The surface this nanobody covers on its target, a CdiI immunity protein domain-containing protein, is made of loops and the helices beside them. It mixes aromatic rings and prolines with acidic and basic side chains.

Target sequence: MTVPTYSVADRFASWERLICRLEPGWDGDDFYPISAYDNDLDSRDALDQVMRALPEEANEGPLGQLLARLDTRFRAATVPDPELSLRPWVRPTTERPEEELGEWWKRKPVRVPWPE

Starting nanobody: QVQLQESGGGLVQAGGSLRLSCAASGRTFSTSSMGWFRQAPGKEREFVAAILLKFDITKYVDSVKGRFTISRDNSKNTVYLEMNSLKPEDTAVYYCGARLNDLAISRRTSAYDYWGQGTQVTVSS

In silico complex, binder last:
Amino acid sequence: MTVPTYSVADRFASWERLICRLEPGWDGDDFYPISAYDNDLDSRDALDQVMRALPEEANEGPLGQLLARLDTRFRAATVPDPELSLRPWVRPTTERPEEELGEWWKRKPVRVPWPE
Amino acid sequence: QVQLQESGGGLVQAGGSLRLSCAASGRTFSTSSMGWFRQAPGKEREFVAAILLKFDITKYVDSVKGRFTISRDNSKNTVYLEMNSLKPEDTAVYYCGARLNDLAISRRTSAYDYWGQGTQVTVSS
């Protein structure tokens, strides 16, 4: 029997949900801890790995187009964070040199979705 | 698809204790949080407690803080509600809900994807 794992669709859904939380129209009142944010950025790392494992033309196909649209929304809801000010609470599970990190680790939300 | 089954309800005197269980089965991998809600006759189902499974982060409604404890057993896909110092106002049908994929705790019934059938808790004075 196969071991249950997160699907590609699940990872896209997680990424989109995070982005929705960061955008100005978000009206939810649930409790979203900083550790959930950290975990959602790990999901984006996983999507990066999925896209790298696919043929290069996948970036021009439906999955690549969807990911590009979501990333554009994420950039719009965040600002560059060269000081990595959210450490140590927000950091990738597997450490890498800064130049190898996806941009999502090097940005911070304009409005934080977690309680202070 | 997740199936939830509550157990552990019953009749207890005020000041007493009960432990409710919620056993989850089916495709439980995606379950991100589980919560307990309760519904007294003539009232809407209200939030009691929830746990965010990955981080073991818990939230409670104010009226049960210090008296109720939500916990889980990873090996059995089971979440518990330990209820101490029970009061007559705790009388209700207790429901277990499961939320998929969203790593946040919600107090709203509409945020939960699956529900059990409920277990009756009756607290007499």
């Amino acid at each position: 029997m196969t071991v249950p794992t997160y699907s590609v669709a699940d990872r896209f859904a997680s990424w989109e949900r995070l982005i929705c939380r960061l955008e100005p129209g978000w009206d939810g009142d649930d409790f979203y801890p900083i550790s959930a944010y950290d975990n959602d950025l790990d999901s984006r790392d996983a999507l990066d790995q999925v896209m790298r494992a696919l043929p290069e033309e996948a970036n021009e196909g439906p999955l690549g187009q969807l990911l590009a649209r979501l990333d554009t929304r994420f950039r719009a809801a965040t600002v560059p964070d060269p000081e990595l000010s959210l450490r140590p609470w927000v950091r990738p599970t597997t450490e890498r040199p800064e130049e190898e990190l996806g941009e999502w680790w090097k940005r911070k939300p304009v409005r934080v979705p977690w309680p202070e | 698809q997740v199936q939830l089954q509550e157990s552990g309800g019953g009749l207890v005197q005020a000041g007493g204790s009960l432990r409710l269980s919620c056993a989850a089965s089916g495709r439980t991998f995606s379950t991100s949080s589980m919560g307990w809600f309760r519904q007294a006759p003539g009232k809407e189902r209200e939030f009691v407690a929830a746990i965010l499974l990955k981080f073991d982060i818990t939230k409670y409604v104010d009226s049960v803080k210090g008296r109720f404890t939500i916990s889980r057993d990873n090996s059995k896909n089971t979440v518990y509600l330990e209820m101490n110092s029970l009061k007559p106002e705790d009388t209700a049908v207790y429901y277990c809900g499961a939320r998929l994929n969203d790593l946040a705790i919600s107090r709203r019934t509409s945020a939960y994807d699956y529900w059990g059938q409920g277990t009756q808790v009756t607290v007499s004075s």

Numbering runs sequentially along each chain and follows no antibody scheme. All structures and binding outcomes here are computed predictions, and none comes from an experiment.

In the starting model, the binder's CDR1 lies against target P4 and T5, while CDR2 covers target F31, P33 and the helical residues S35, A36 and N39. CDR3 runs along the target's D29 to Y32 loop and reaches its R17, R21, A36 and N39. Every replacement is in the binder, and each candidate is built on and compared with the current lead, initially the starting nanobody.

The first candidate, F29S in CDR1 with I57G in CDR2, scores far below the start. Binder F29 rests on target P4 and T5, and binder I57 on target F31 and P33. With both shortened, no reliable complex is predicted. Losing nonpolar surface is a likely cause, though the two effects cannot be separated.

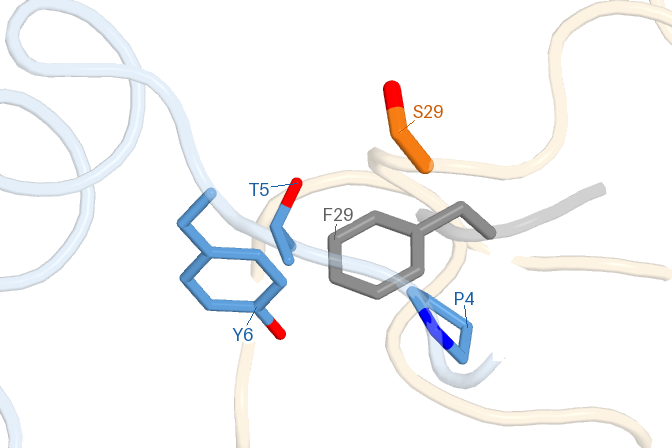
F29S near target P4, T5 and Y6, with the old side chain gray, the new one orange and target residues blue. Throughout, dashed lines are the polar contacts of just the one model drawn; the text follows the consensus of the predictions, so the two can differ.

L103V, in CDR3, is computed to be strongly unfavorable. The leucine lies against target A36 and N39, whereas the valine version has no dependable binding position. Valine is shorter and branches next to the backbone, so it may fail to reach the helix or may distort the loop.

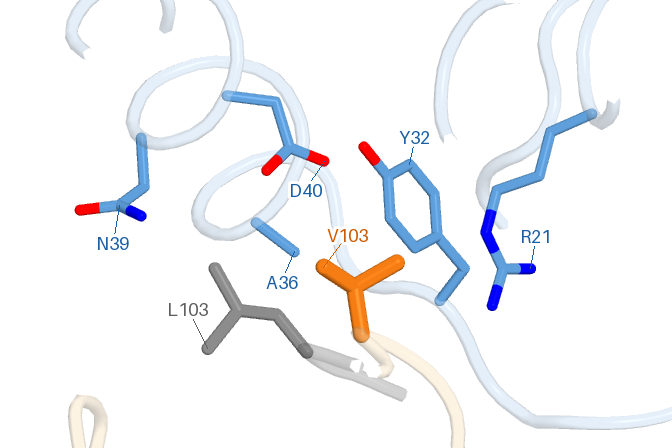
L103V overlaid on the earlier design's pose, near target Y32, A36 and N39.

Combining F55G in CDR2 with L103G scores far below the lead. This strips away two side chains that cover target A36 and N39, with F55 also touching target S35. The complex becomes uncertain, plausibly through lost packing and floppier loops.

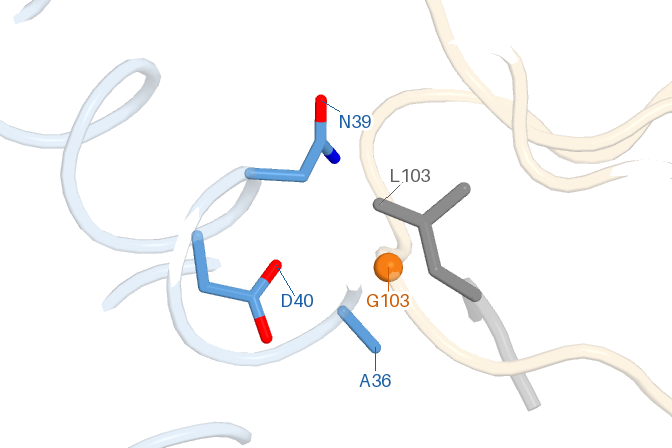
L103G beside target A36, N39 and D40.

L103M with R107F, both in CDR3, is computed to be favorable, and this becomes the current lead. Methionine keeps the leucine's contacts with target A36 and N39. Binder R107 has no consistent partner, but phenylalanine there lies across target D29, D30 and F31. Binder I105 also gains contact with target F31, while binder F55 loses target A36. The new ring is an attractive explanation, although this pair does not isolate it.

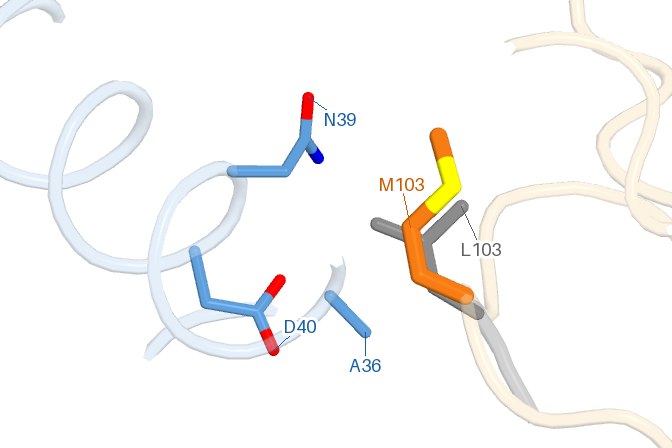
L103M with target A36, N39 and D40.

A111G, also in CDR3, scores above that design and is carried forward. Neither residue touches the target consistently. The model even loses a salt bridge from binder D102 to target R17, along with the contacts of binder M103 with target N39 and binder I105 with target F31. The contacts therefore do not explain the gain.

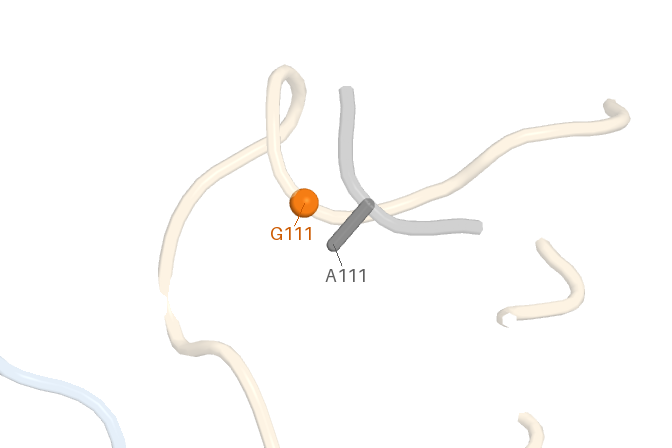
A111G, with no target residue close enough to be drawn.

The pair M103G and A104M is computed to be highly unfavorable. In the current lead, binder M103 touches target A36, and binder A104 sits against target D30 and Y32. The candidate yields no trustworthy pose. It may open a gap at one position and crowd the next, and either could be enough.

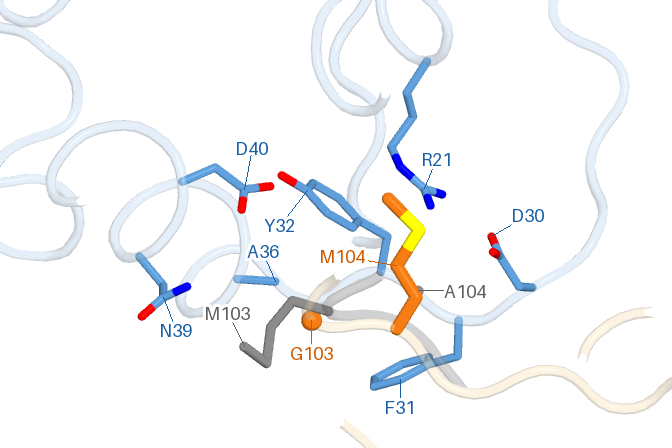
M103G and A104M overlaid on the earlier design's pose, near target D30, Y32 and A36.

S30I in CDR1 with N101Y in CDR3 scores above the current lead and takes its place. The serine only grazes target Y6 and D10, while isoleucine settles against Y6. The asparagine, at this stage, has a backbone hydrogen bond to target S14, and the tyrosine instead lies against target Y6 and D10. Binder I105 also regains target F31. Covering the Y6 ring from two loops probably helps, but the credit belongs to the pair.

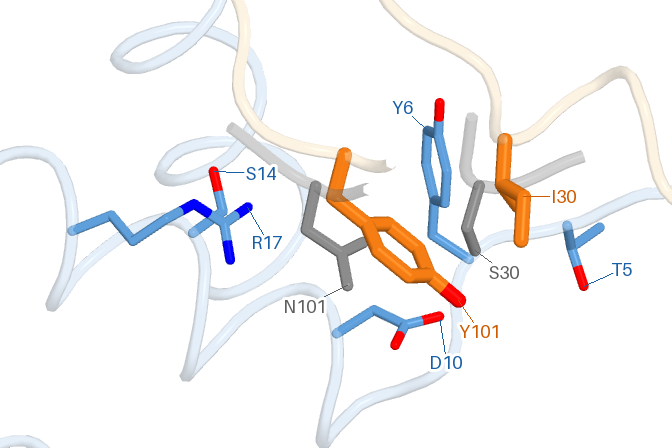
S30I and N101Y around target Y6, D10 and S14.

With F29W and F55Y, the candidate scores about level with the current lead, which stays. Binder F29 spans target P4, T5 and Y6, but tryptophan keeps only P4. Tyrosine at 55 retains target S35, hydrogen bonds to its backbone and adds target N39. Binder Y101 also gains a hydrogen bond to target D10, and binder M103 touches target N39. Gains and losses may cancel.

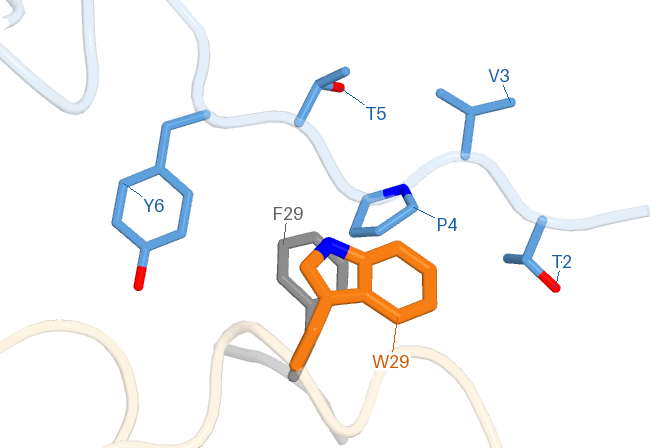
F29W beside target P4, T5 and Y6.

D102W, in CDR3, is computed to be unfavorable. The aspartate touches target R17 and forms a salt bridge with target R21, despite sitting near the like charge of target D30. Tryptophan keeps R17 and reaches target W26, and binder Y101 picks up R17 too. The extra packing apparently does not repay the lost charge pair.

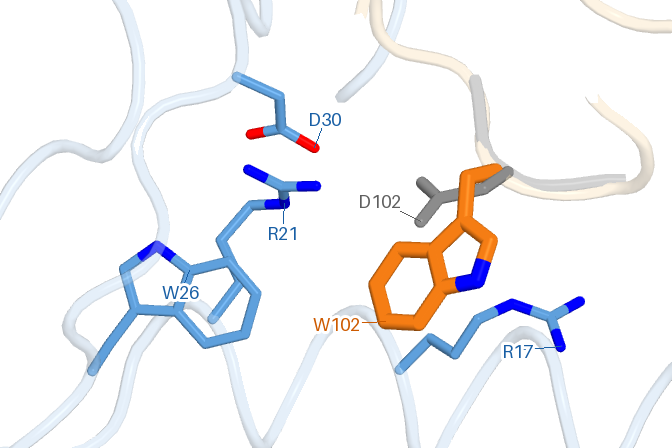
D102W among target R17, R21, W26 and D30.

Pairing D102H with S106I, its CDR3 neighbor four residues on, scores far below the current lead. Histidine removes the negative charge facing target R21, and isoleucine adds bulk where serine only brushes target D30. No reliable complex emerges, so neither new side chain can be placed or blamed alone.

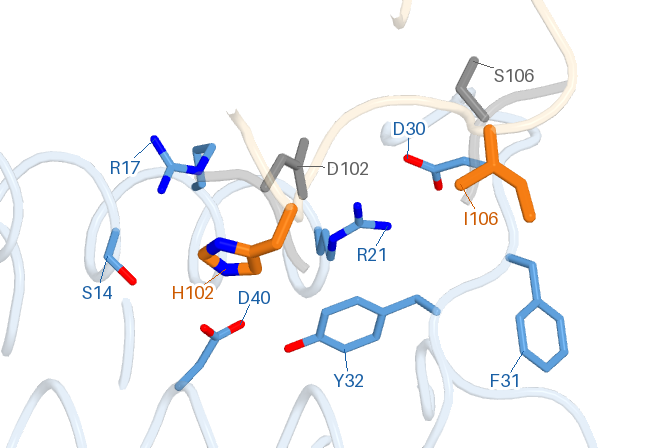
D102H and S106I overlaid on the earlier design's pose, near target R17, R21 and D30.

F55Q together with F107S is computed to be very unfavorable. Glutamine still touches target S35, but serine loses the phenylalanine's contacts with target D30 and F31. Binder Y101 gains a hydrogen bond to target D10 and contact with target A13, to no overall benefit. The missing ring at 107 is the more visible loss, though glutamine may contribute.

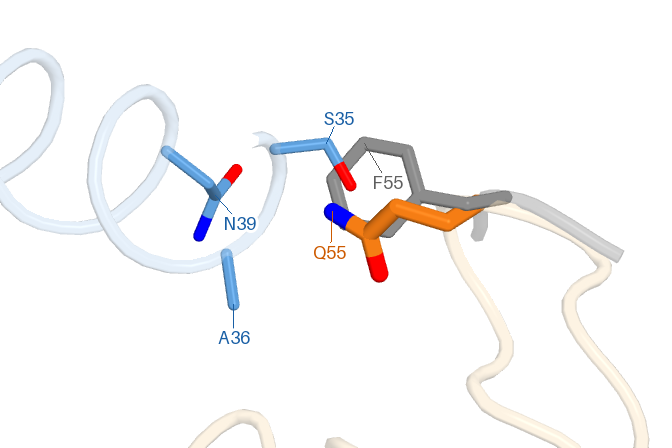
F55Q next to target S35, A36 and N39.

The candidate carrying D102P and I105L lands far below the current lead. Proline stays against target R17 but cannot form the salt bridge to R21. Leucine preserves the backbone hydrogen bond with target F31 yet loses isoleucine's packing there. Binder Y101 loses target Y6 and binder A104 loses target D30, while target D10 gains bonds to binder R27 and Y101, and target A36 meets binder F55. Such scattered changes suggest that CDR3 sits differently.

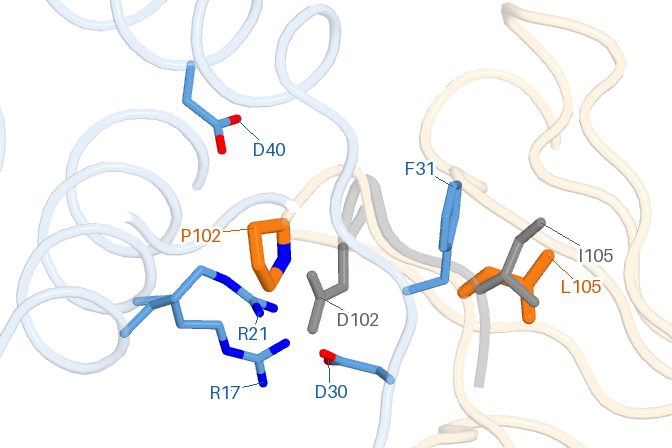
D102P and I105L near target R17, R21, D30 and F31.

On its own, S106N is computed to be strongly unfavorable. Asparagine presses against target D30, which serine only skims, and the salt bridge from binder R99 to D30 disappears. Binder F55, Y101 and M103 each gain a contact elsewhere without rescuing it. A larger side chain here seems to disturb how the target's aspartate is held.

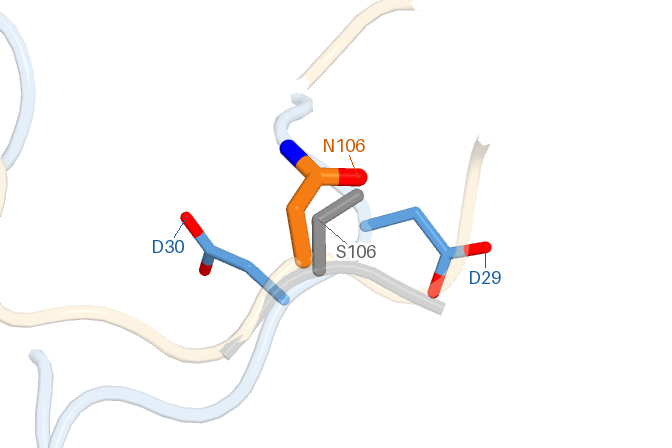
S106N beside target D29 and D30.

K59L in CDR2 with Y101I scores below the current lead. Leucine touches target F31 just as the lysine does. Isoleucine keeps target D10 and adds S14, but gives up target Y6. Binder I105 also loses its packing with target F31, while binder F55 gains target A36. Separating the two tyrosines may be the cost, though K59L cannot be excluded.

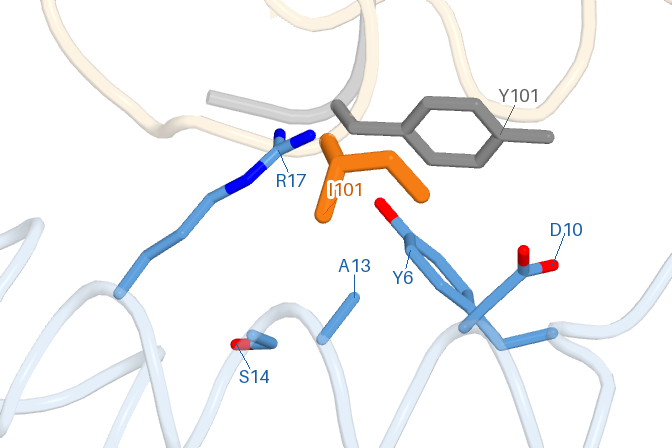
Y101I near target Y6, D10 and S14.

The single replacement F107L is computed to be unfavorable. Phenylalanine covers target D30 and F31, whereas leucine makes only glancing contact with target D29. Binder F55 and M103 both reach target N39, but that does not compensate. Being nonpolar appears insufficient at 107, where a broad, flat ring seems to fit the loop better.

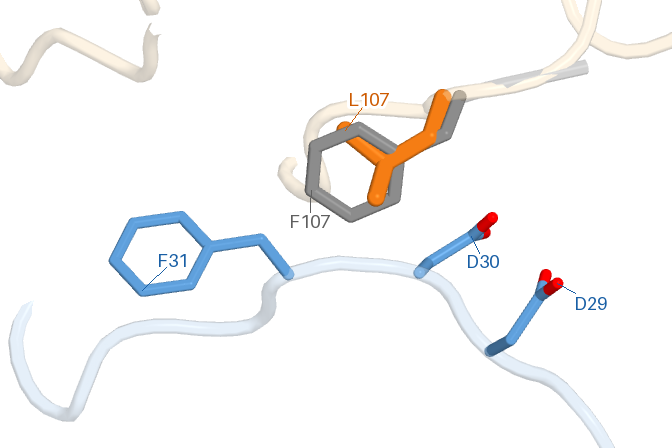
F107L against target D29, D30 and F31.

L52F in CDR2 plus S106K scores far below the current lead. Binder L52 rests on target P33, binder S106 is at the edge of target D30, and enlarging both leaves the binding position unresolved. Lysine might look like a good partner for an aspartate, but crowding at either site could outweigh that attraction.

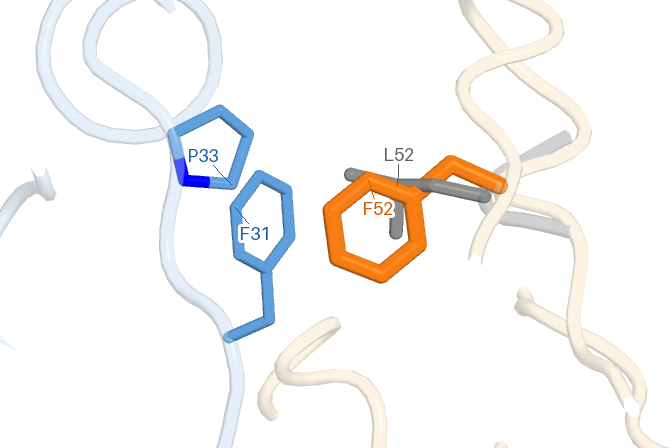
L52F overlaid on the earlier design's pose, beside target F31 and P33.

For F107A, the computed effect is strongly unfavorable. Alanine makes no lasting contact, so this position no longer covers target D30 and F31. New contacts from binder K54 to target N39, and from binder Y101 to target D10 and R17, do not make up for it. Since leucine costs less than alanine, both size and shape probably matter.

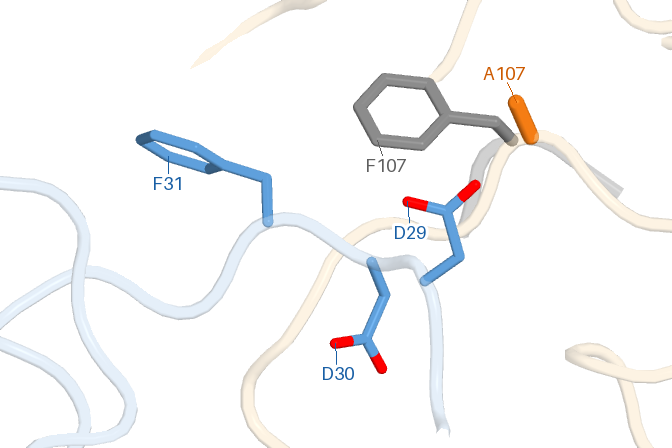
F107A beside target D29, D30 and F31.

The best design overall carries S30I, N101Y, L103M, R107F and A111G. It scores far above the starting nanobody, and its interface is predicted with confidence.

Final sequence: QVQLQESGGGLVQAGGSLRLSCAASGRTFITSSMGWFRQAPGKEREFVAAILLKFDITKYVDSVKGRFTISRDNSKNTVYLEMNSLKPEDTAVYYCGARLYDMAISFRTSGYDYWGQGTQVTVSS

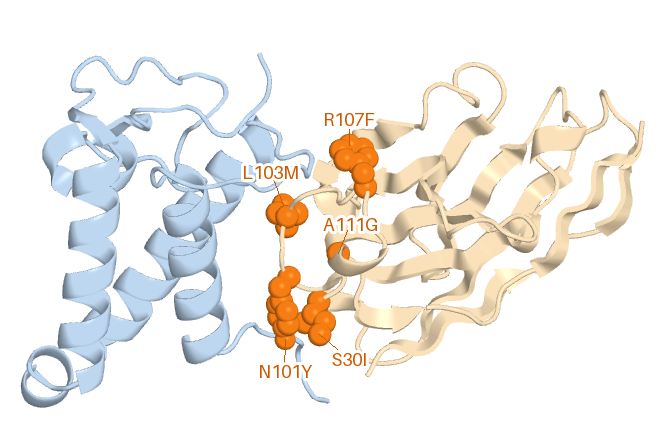
The whole final complex, with the target pale blue, the binder pale orange and side chains that differ from the start as orange spheres.

The predictions favor a binder that covers the target's D29 to P33 loop closely. Phenylalanine at binder 107 has the clearest support, lying over target D30 and F31. Binder I105 adds packing and a backbone hydrogen bond to target F31, and binder L52, I57 and K59 cover target F31 and P33, although none of these four is tested alone. Charge pairs flank this packing: binder D102 with target R21, binder R99 with target D30, and binder R108 with target D29.

Around target Y6, the models favor nonpolar and aromatic side chains, namely binder F29 with the I30 and Y101 pair. The helix bearing target S35, A36 and N39 suits a ring at binder 55 and a long side chain, leucine or methionine, at 103, with binder K54 hydrogen bonding to N39. Glycine is favored at binder 111 for reasons the contacts do not reveal.

The predictions argue against shrinking binder 103 or 107, removing the acid at 102, or enlarging the serine at 106. Extra contacts elsewhere repeatedly fail to offset the loss of the ring at 107 or of a salt bridge.